The target is a phage tail assembly protein from Methylobacterium tardum.

Target sequence: MSGGVEITLDHPIESDGVTHNVITVRPPTAEDFRRARRGNFTRYARGMALAAIVTGCSRDVLRKMEEADAAKVDDFLLRHSA

Starting nanobody binder, numbered sequentially: QVQLQESGGGLVQAGGSLRLSCAASGSTFAIISMGWYRQAPGKQRELVAVISDGGTNYADSVKGRFTISRDNAKNTVYLQMDSLRPEDTAVYYCNAEVFLIRIIPYWGQGTQVTVSS

This is the structural model for those sequences.
Amino acid sequence: MSGGVEITLDHPIESDGVTHNVITVRPPTAEDFRRARRGNFTRYARGMALAAIVTGCSRDVLRKMEEADAAKVDDFLLRHSA
Amino acid sequence: QVQLQESGGGLVQAGGSLRLSCAASGSTFAIISMGWYRQAPGKQRELVAVISDGGTNYADSVKGRFTISRDNAKNTVYLQMDSLRPEDTAVYYCNAEVFLIRIIPYWGQGTQVTVSS
Repeated sequence: MSGGVEITLDHPIESDGVTHNVITVRPPTAEDFRRARRGNFTRYARGMALAAIVTGCSRDVLRKMEEADAAKVDDFLLRHSA
Repeated sequence: QVQLQESGGGLVQAGGSLRLSCAASGSTFAIISMGWYRQAPGKQRELVAVISDGGTNYADSVKGRFTISRDNAKNTVYLQMDSLRPEDTAVYYCNAEVFLIRIIPYWGQGTQVTVSS
């Protein structure tokens, strides 16, 4: 709840038979950062892992996001990451 | 957001050396690479050096003379510039690339390097 938002996708995503029209993203916690580092040896993997944790989306959904929709999620996360 | 602060520019004679620093702050968790670009008057910004987990890469014109390094604990990159030439004169910009879902570039304000003959 604390500062989380619903982001409506301009381009819905289908993954594993489920259509995603809205993505909920919350601010990362210290635990989320720790989880994102665990087992993720490259910085590419860590960033995607963090995004997956705080959105609850699979990496498949995240990778399928149209550029403009991905930008909304990324902008939120960057504003709320220190 | 990511903020980049360059330092270390200045005036130096040909053959001399300078060391540039760039400190990143803010949302640094997602930075995947940092580097240096330069822009001379009337020219497009060009890559000088970049460092990432995959290693380093340099423009041909600076290989053997410039060395990029980083201090991950400080989120800072350095550019050691040796054997400077007048053609190295430019504004040097720090760059950082952030990746969560897509790659987002961030830029510093730039620091002037002037090499006199």

All structures and outcomes here are computed predictions, untested by experiment.

## Mutant 1

Q: Which way does predicted affinity move with the binder replacements I32V and L100I?

A: Upward. In CDR1, the smaller V32 still rests against target R43 and Y44. In CDR3, I100 branches nearer the backbone than leucine, keeping target D74, L77 and L78 but losing G47. These similar contacts do not explain the gain. This mutant becomes the working design.

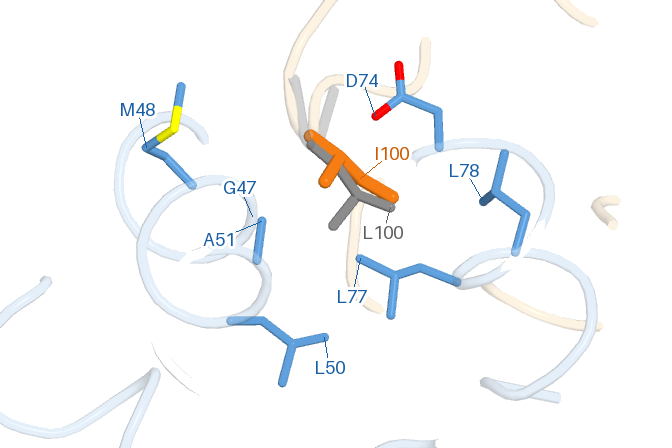
L100I near target G47, D74, L77 and L78, with the old side chain gray, the new one orange and target residues blue. Dashes in these pictures mark polar contacts in a single prediction; a bond that most other predictions lack is treated as absent in the text.

## Mutant 2

Q: Are I100T and I104M together predicted to be beneficial, detrimental or neutral?

A: Strongly detrimental. Both CDR3 isoleucines touch target D74, and I100 also meets target L77 and L78. The mutant cannot be placed reliably, perhaps because small, polar threonine suits those leucines poorly.

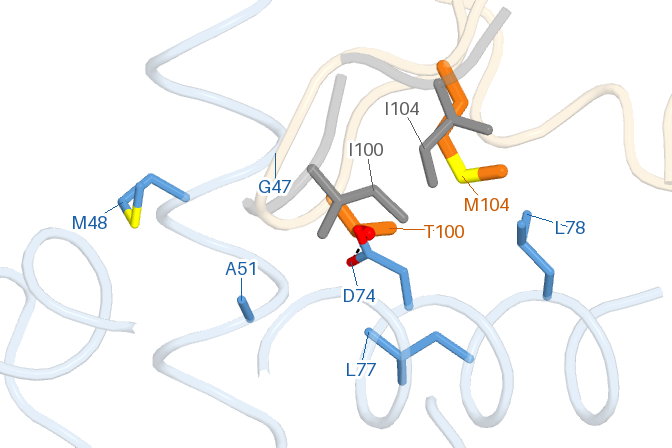
I100T and I104M near target D74, L77 and L78.

## Mutant 3

Q: True or false: S27A with I104M boosts predicted affinity?

A: False; it stays about level. Alanine in CDR1 gives up serine's hydrogen bond to the target L78 backbone but adds contact with target S81. M104 reaches target L78 as well as D74. The trades may cancel, and the working design is unchanged.

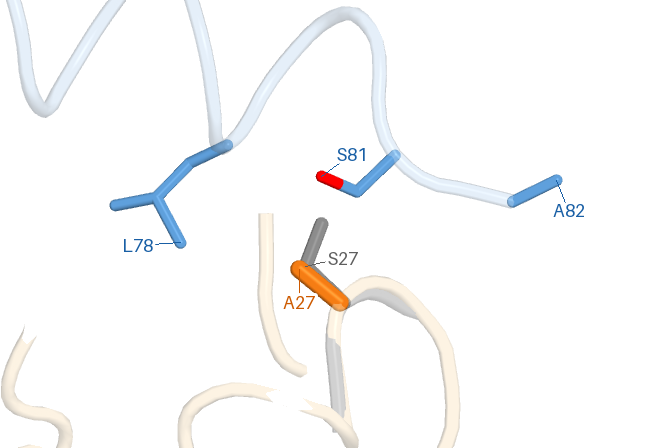
S27A near target L78, S81 and A82.

## Mutant 4

Q: Where does modelled affinity go with I100G and R102M?

A: Far downward, with no dependable pose. Glycine removes the side chain lying against target L77 and L78 and may loosen CDR3. Uncharged methionine cannot keep R102's salt bridge to target E67. Either loss could matter.

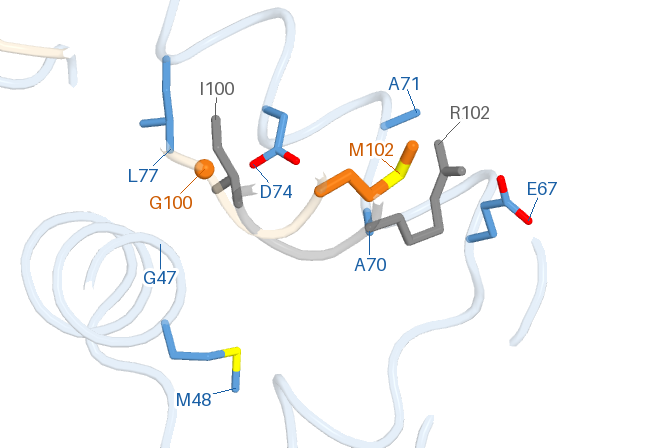
I100G and R102M near target E67, D74 and L77.

## Mutant 5

Q: Which prediction fits I100V with I101N: beneficial, detrimental or neutral?

A: Detrimental by a wide margin, and the binding position becomes uncertain. Binder I101 normally sits against the nonpolar target residues L62, A70 and V73. Burying asparagine's amide there is probably costly, while valine shortens the neighbouring side chain.

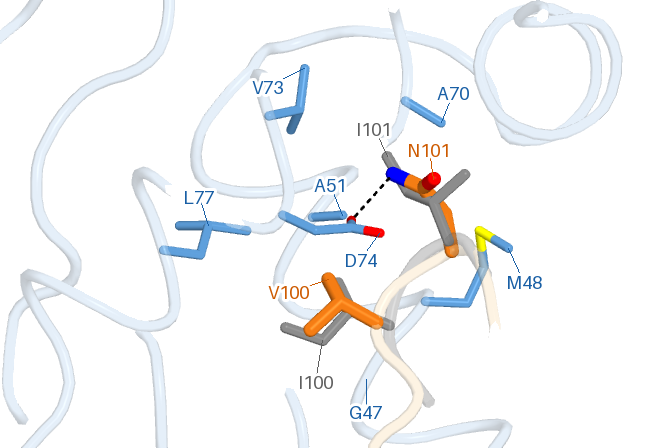
I100V and I101N near target A70, V73, D74 and L77.

## Mutant 6

Q: True or false: S27L with R102W raises computed affinity?

A: False; it falls steeply, and no trustworthy complex emerges. Leucine lacks the hydroxyl that bonds to the target L78 backbone, and bulky tryptophan lacks the charge that pairs with target E67. Crowding may compound those losses.

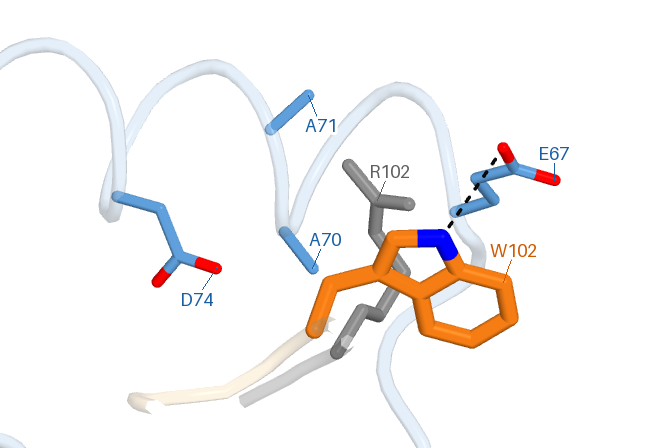
R102W near target E67, A70, A71 and D74.

## Mutant 7

Q: In which direction do S27K and Y106F move predicted affinity?

A: Sharply downward. K27 leaves target L78 and instead touches target S81, bonding to its backbone. Binder position 106, in CDR3, only grazes target L78 with either ring. The long, charged lysine is a plausible cause, though it is not tested alone.

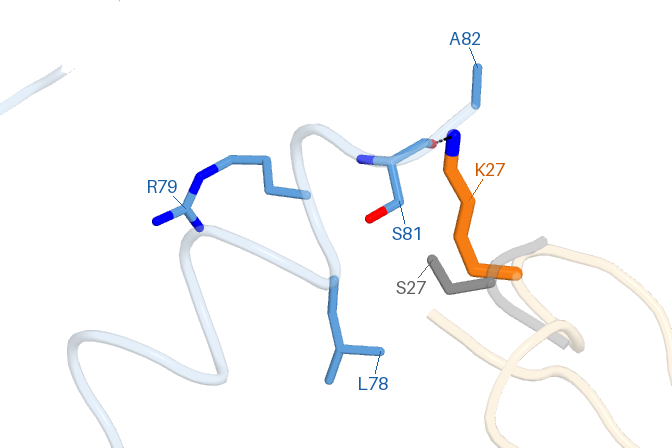
S27K near target L78, R79 and S81.

## Mutant 8

Q: Is F29Q with I100L expected to be beneficial, detrimental or neutral?

A: Severely detrimental, leaving no reliable pose. In CDR1, F29 lies against target F33 and L50, a greasy surface ill suited to polar glutamine. Because the starting design docks with L100, suspicion falls mainly on F29Q.

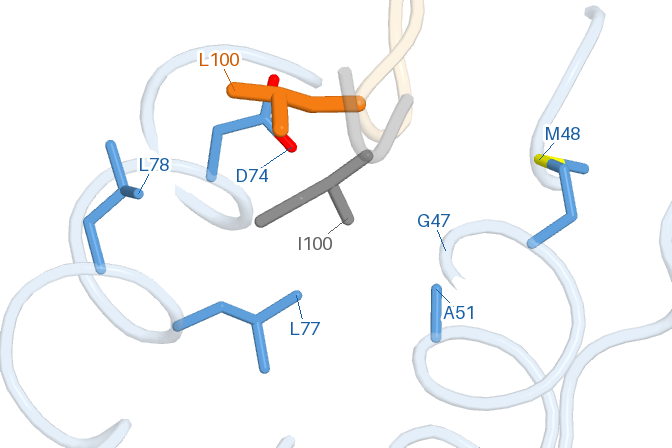
I100L near target G47, D74, L77 and L78.

## Mutant 9

Q: True or false: F29E with V32F strengthens predicted binding?

A: False; it weakens greatly. E29 forms a salt bridge with target R37 but loses target L50. The larger F32 leaves target Y44 and spreads over F41, T42, R43 and R46. The binder shifts, and its CDR2 residue D53 trades a salt bridge with target R43 for one with R46. The new contacts apparently cannot repay the disrupted fit.

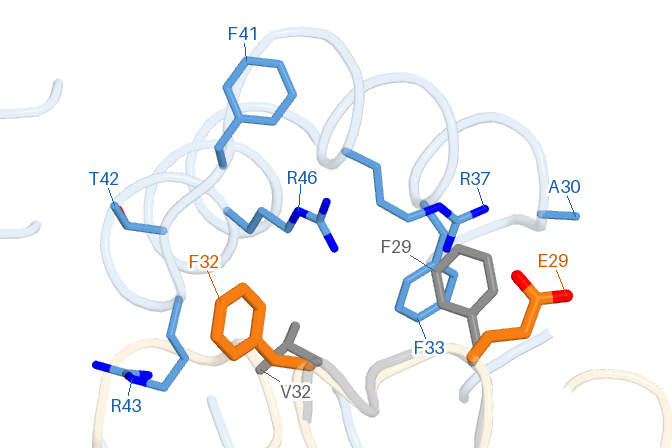
F29E and V32F near target F33, R37, R43 and R46, with the old binder overlaid on the new pose.

## Mutant 10

Q: How does computed affinity move with G26Y and I100K?

A: Far downward, with no convincing placement. Lysine would bring a charge beside target L77 and L78, which is probably unfavorable. Tyrosine adds bulk in CDR1, where glycine only skims target S81 and A82.

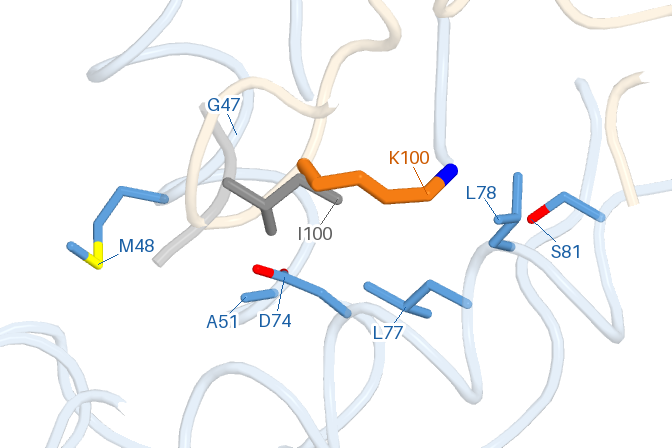
I100K near target D74, L77 and L78.

## Mutant 11

Q: Beneficial, detrimental or neutral: what is predicted for A30Y with I104M?

A: Beneficial. In CDR1, A30 makes no lasting contact, whereas Y30 lies against target G47, L50, L77, L78 and S81 and hydrogen-bonds to S81. Its neighbour F29 gains contacts with target R37 and R46, and M104 adds target L78. Tyrosine plausibly fills unused nonpolar space, though its effect is not isolated. Both replacements enter the working design.

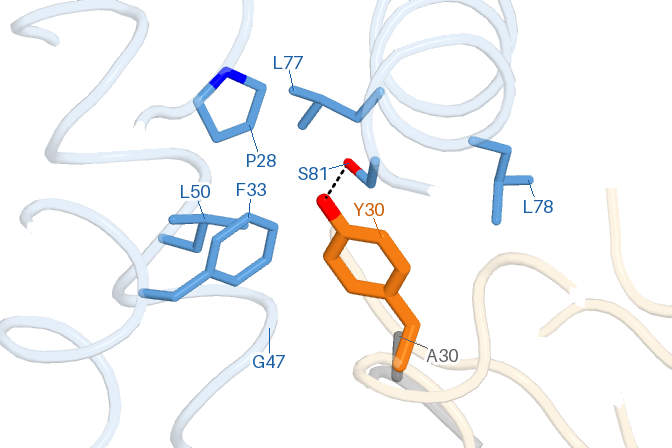
A30Y near target G47, L50, L77, L78 and S81.

## Mutant 12

Q: True or false: I100M with I101R improves modelled affinity?

A: False; it drops heavily, and the pose is unresolved. Arginine is probably too long and charged for I101's place against target L62, A70 and V73. Flexible methionine may also fit target L77 and L78 less snugly than isoleucine.

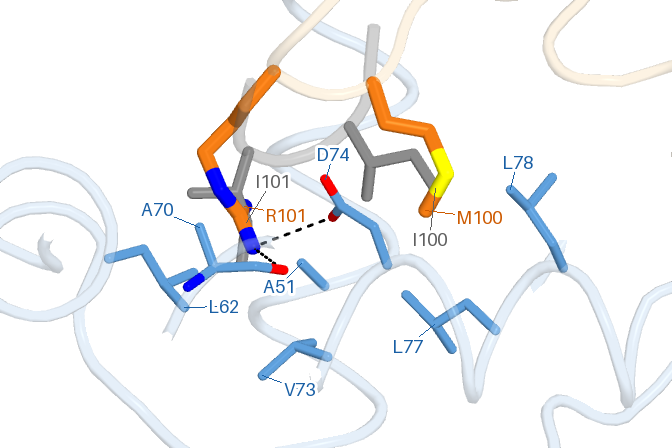
I100M and I101R near target L62, V73, L77 and L78.

## Mutant 13

Q: Which way do I100G and M104I send predicted affinity?

A: Steeply downward, without a credible pose. Position 104 loses the methionine that reaches target L78, but earlier designs dock with isoleucine there. Stripping away I100's contact with target D74, L77 and L78 seems the greater problem.

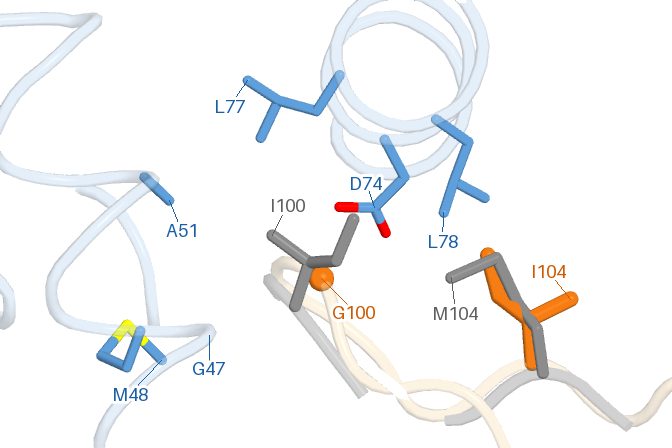
I100G and M104I near target D74, L77 and L78.

## Mutant 14

Q: Is the computed effect of F29L with Y106A beneficial, detrimental or neutral?

A: Highly detrimental. F29 spans target F33, R37, R46 and L50, while leucine retains only F33. A106 loses a faint touch on target L78, and binder Y30 loses target L77. The broad ring at position 29 appears hard to replace, although Y106 might also support its own loop.

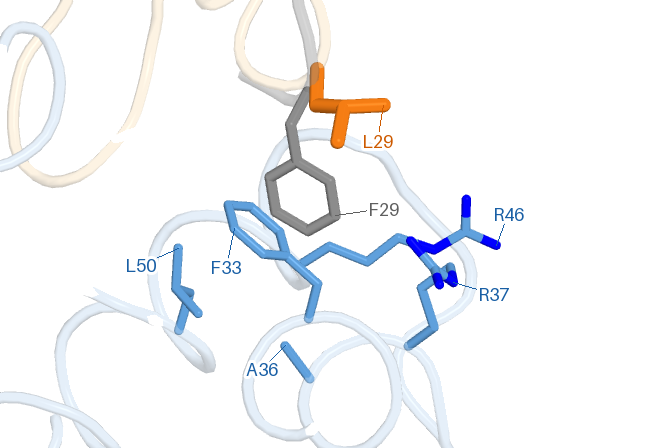
F29L near target F33, R37, R46 and L50.

## Mutant 15

Q: True or false: I100V with M104L increases expected affinity?

A: False; it decreases greatly. V100 keeps target L78 but loses D74 and L77, and L104 hardly reaches target D74 and L78. Both replacements are hydrophobic, which suggests that length and shape matter too.

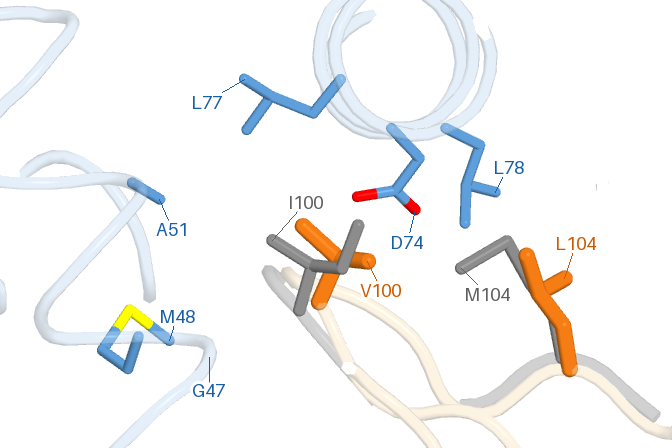
I100V and M104L near target D74, L77 and L78.

## Mutant 16

Q: Where does predicted affinity go with S27A and I103R?

A: Upward. A27 again exchanges a hydrogen bond to target L78 for contact with target S81. In CDR3, I103 has no regular partner and R103 only brushes target Y44, but binder R102 gains a salt bridge to target D75. Extra positive charge may suit that acidic helix, though the contacts do not settle the cause. Both replacements join the working design.

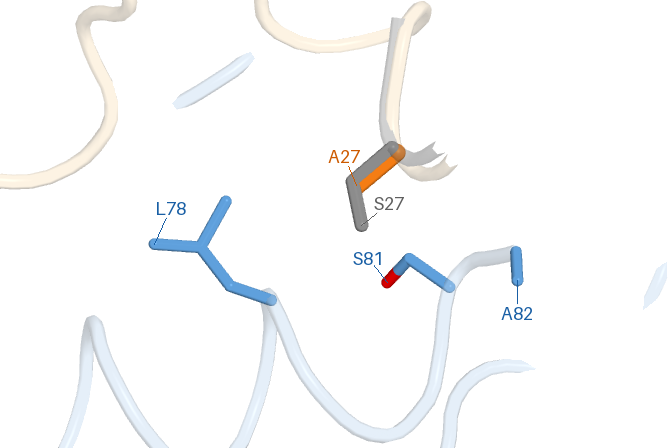
S27A near target L78, S81 and A82.

## Mutant 17

Q: Are I100L and I101T together modelled as beneficial, detrimental or neutral?

A: Detrimental. L100 keeps the same partners. T101 adds a hydrogen bond to target D74 but leaves target A70 and V73 for M48 and M65, while binder R102 loses packing against target E67 and A70. The new bond seems insufficient compensation.

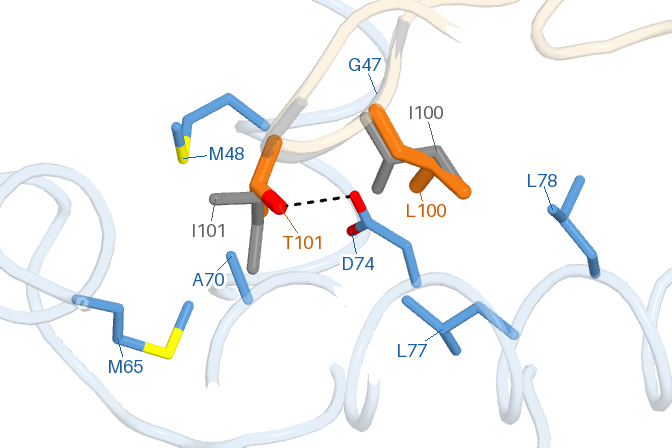
I100L and I101T near target M48, M65, A70 and D74.

## Mutant 18

Q: True or false: F99S with I100Y boosts computed affinity?

A: False; it falls a long way. In CDR3, little S99 scarcely reaches target Y44, against which phenylalanine rests. Y100 keeps target D74, L77 and L78 but loses G47, and binder framework residue Q1 loses its backbone hydrogen bond to target L78. Lost aromatic packing and added bulk may both contribute.

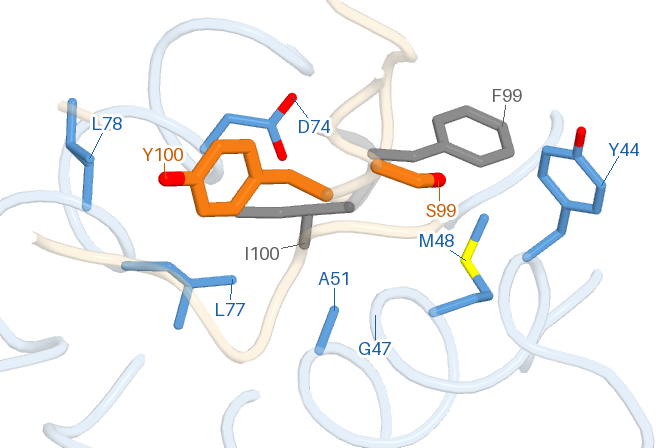
F99S and I100Y near target Y44, G47, D74 and L78.

## Mutant 19

Q: In which direction does modelled affinity move with G26S and F99L?

A: Sharply downward. L99 still meets target Y44, and S26 only grazes target L78. However, binder A27 loses target L78 and S81, and binder Q1 loses its backbone hydrogen bond. Glycine may permit a CDR1 shape that serine disfavors, or leucine may be a poor substitute for the ring.

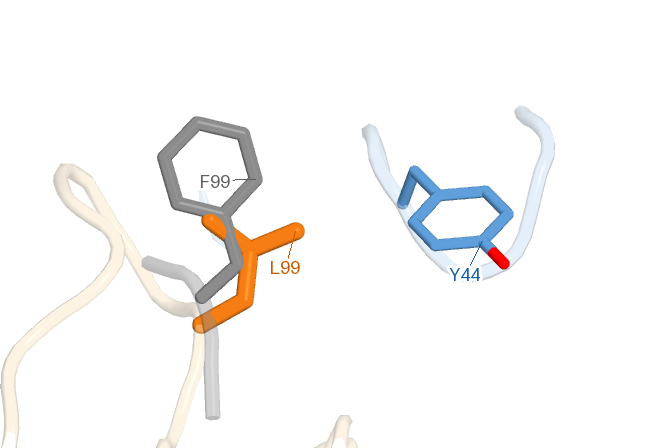
F99L beside target Y44.

## What the target wants

Mutant 16 is the best design overall, predicted to bind far better than the start. It carries S27A, A30Y, I32V, L100I, I103R and I104M.

Final sequence: QVQLQESGGGLVQAGGSLRLSCAASGATFYIVSMGWYRQAPGKQRELVAVISDGGTNYADSVKGRFTISRDNAKNTVYLQMDSLRPEDTAVYYCNAEVFIIRRMPYWGQGTQVTVSS

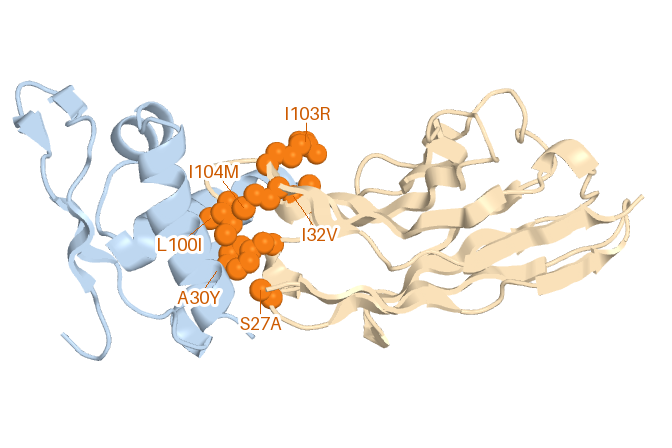
The final complex, with the target pale blue, the binder pale orange and side chains that differ from the start as orange spheres.

The predictions favor closely fitted nonpolar side chains against the target's helices. In CDR1, that means aromatic F29 against target F33 and L50, Y30 reaching target L77, L78 and S81, and compact residues at positions 26, 27 and 32. In CDR3, they favor F99 against target Y44, isoleucine at 100 against target L77 and L78, and isoleucine at 101 against target A70 and V73, with M104 reaching target L78.

Polar contacts complete the favored interface. Binder R102 forms salt bridges with target D74 and D75, binder D53 and N72 engage target R43, and binder Q1 bonds to the target L78 backbone.

Because the replacements come in pairs, each single-position preference is an inference. Still, the predictions argue against removing the rings at binder positions 29 and 99, placing long side chains at 27, losing the charge at 102, shrinking 100, or making 100 or 101 polar or charged.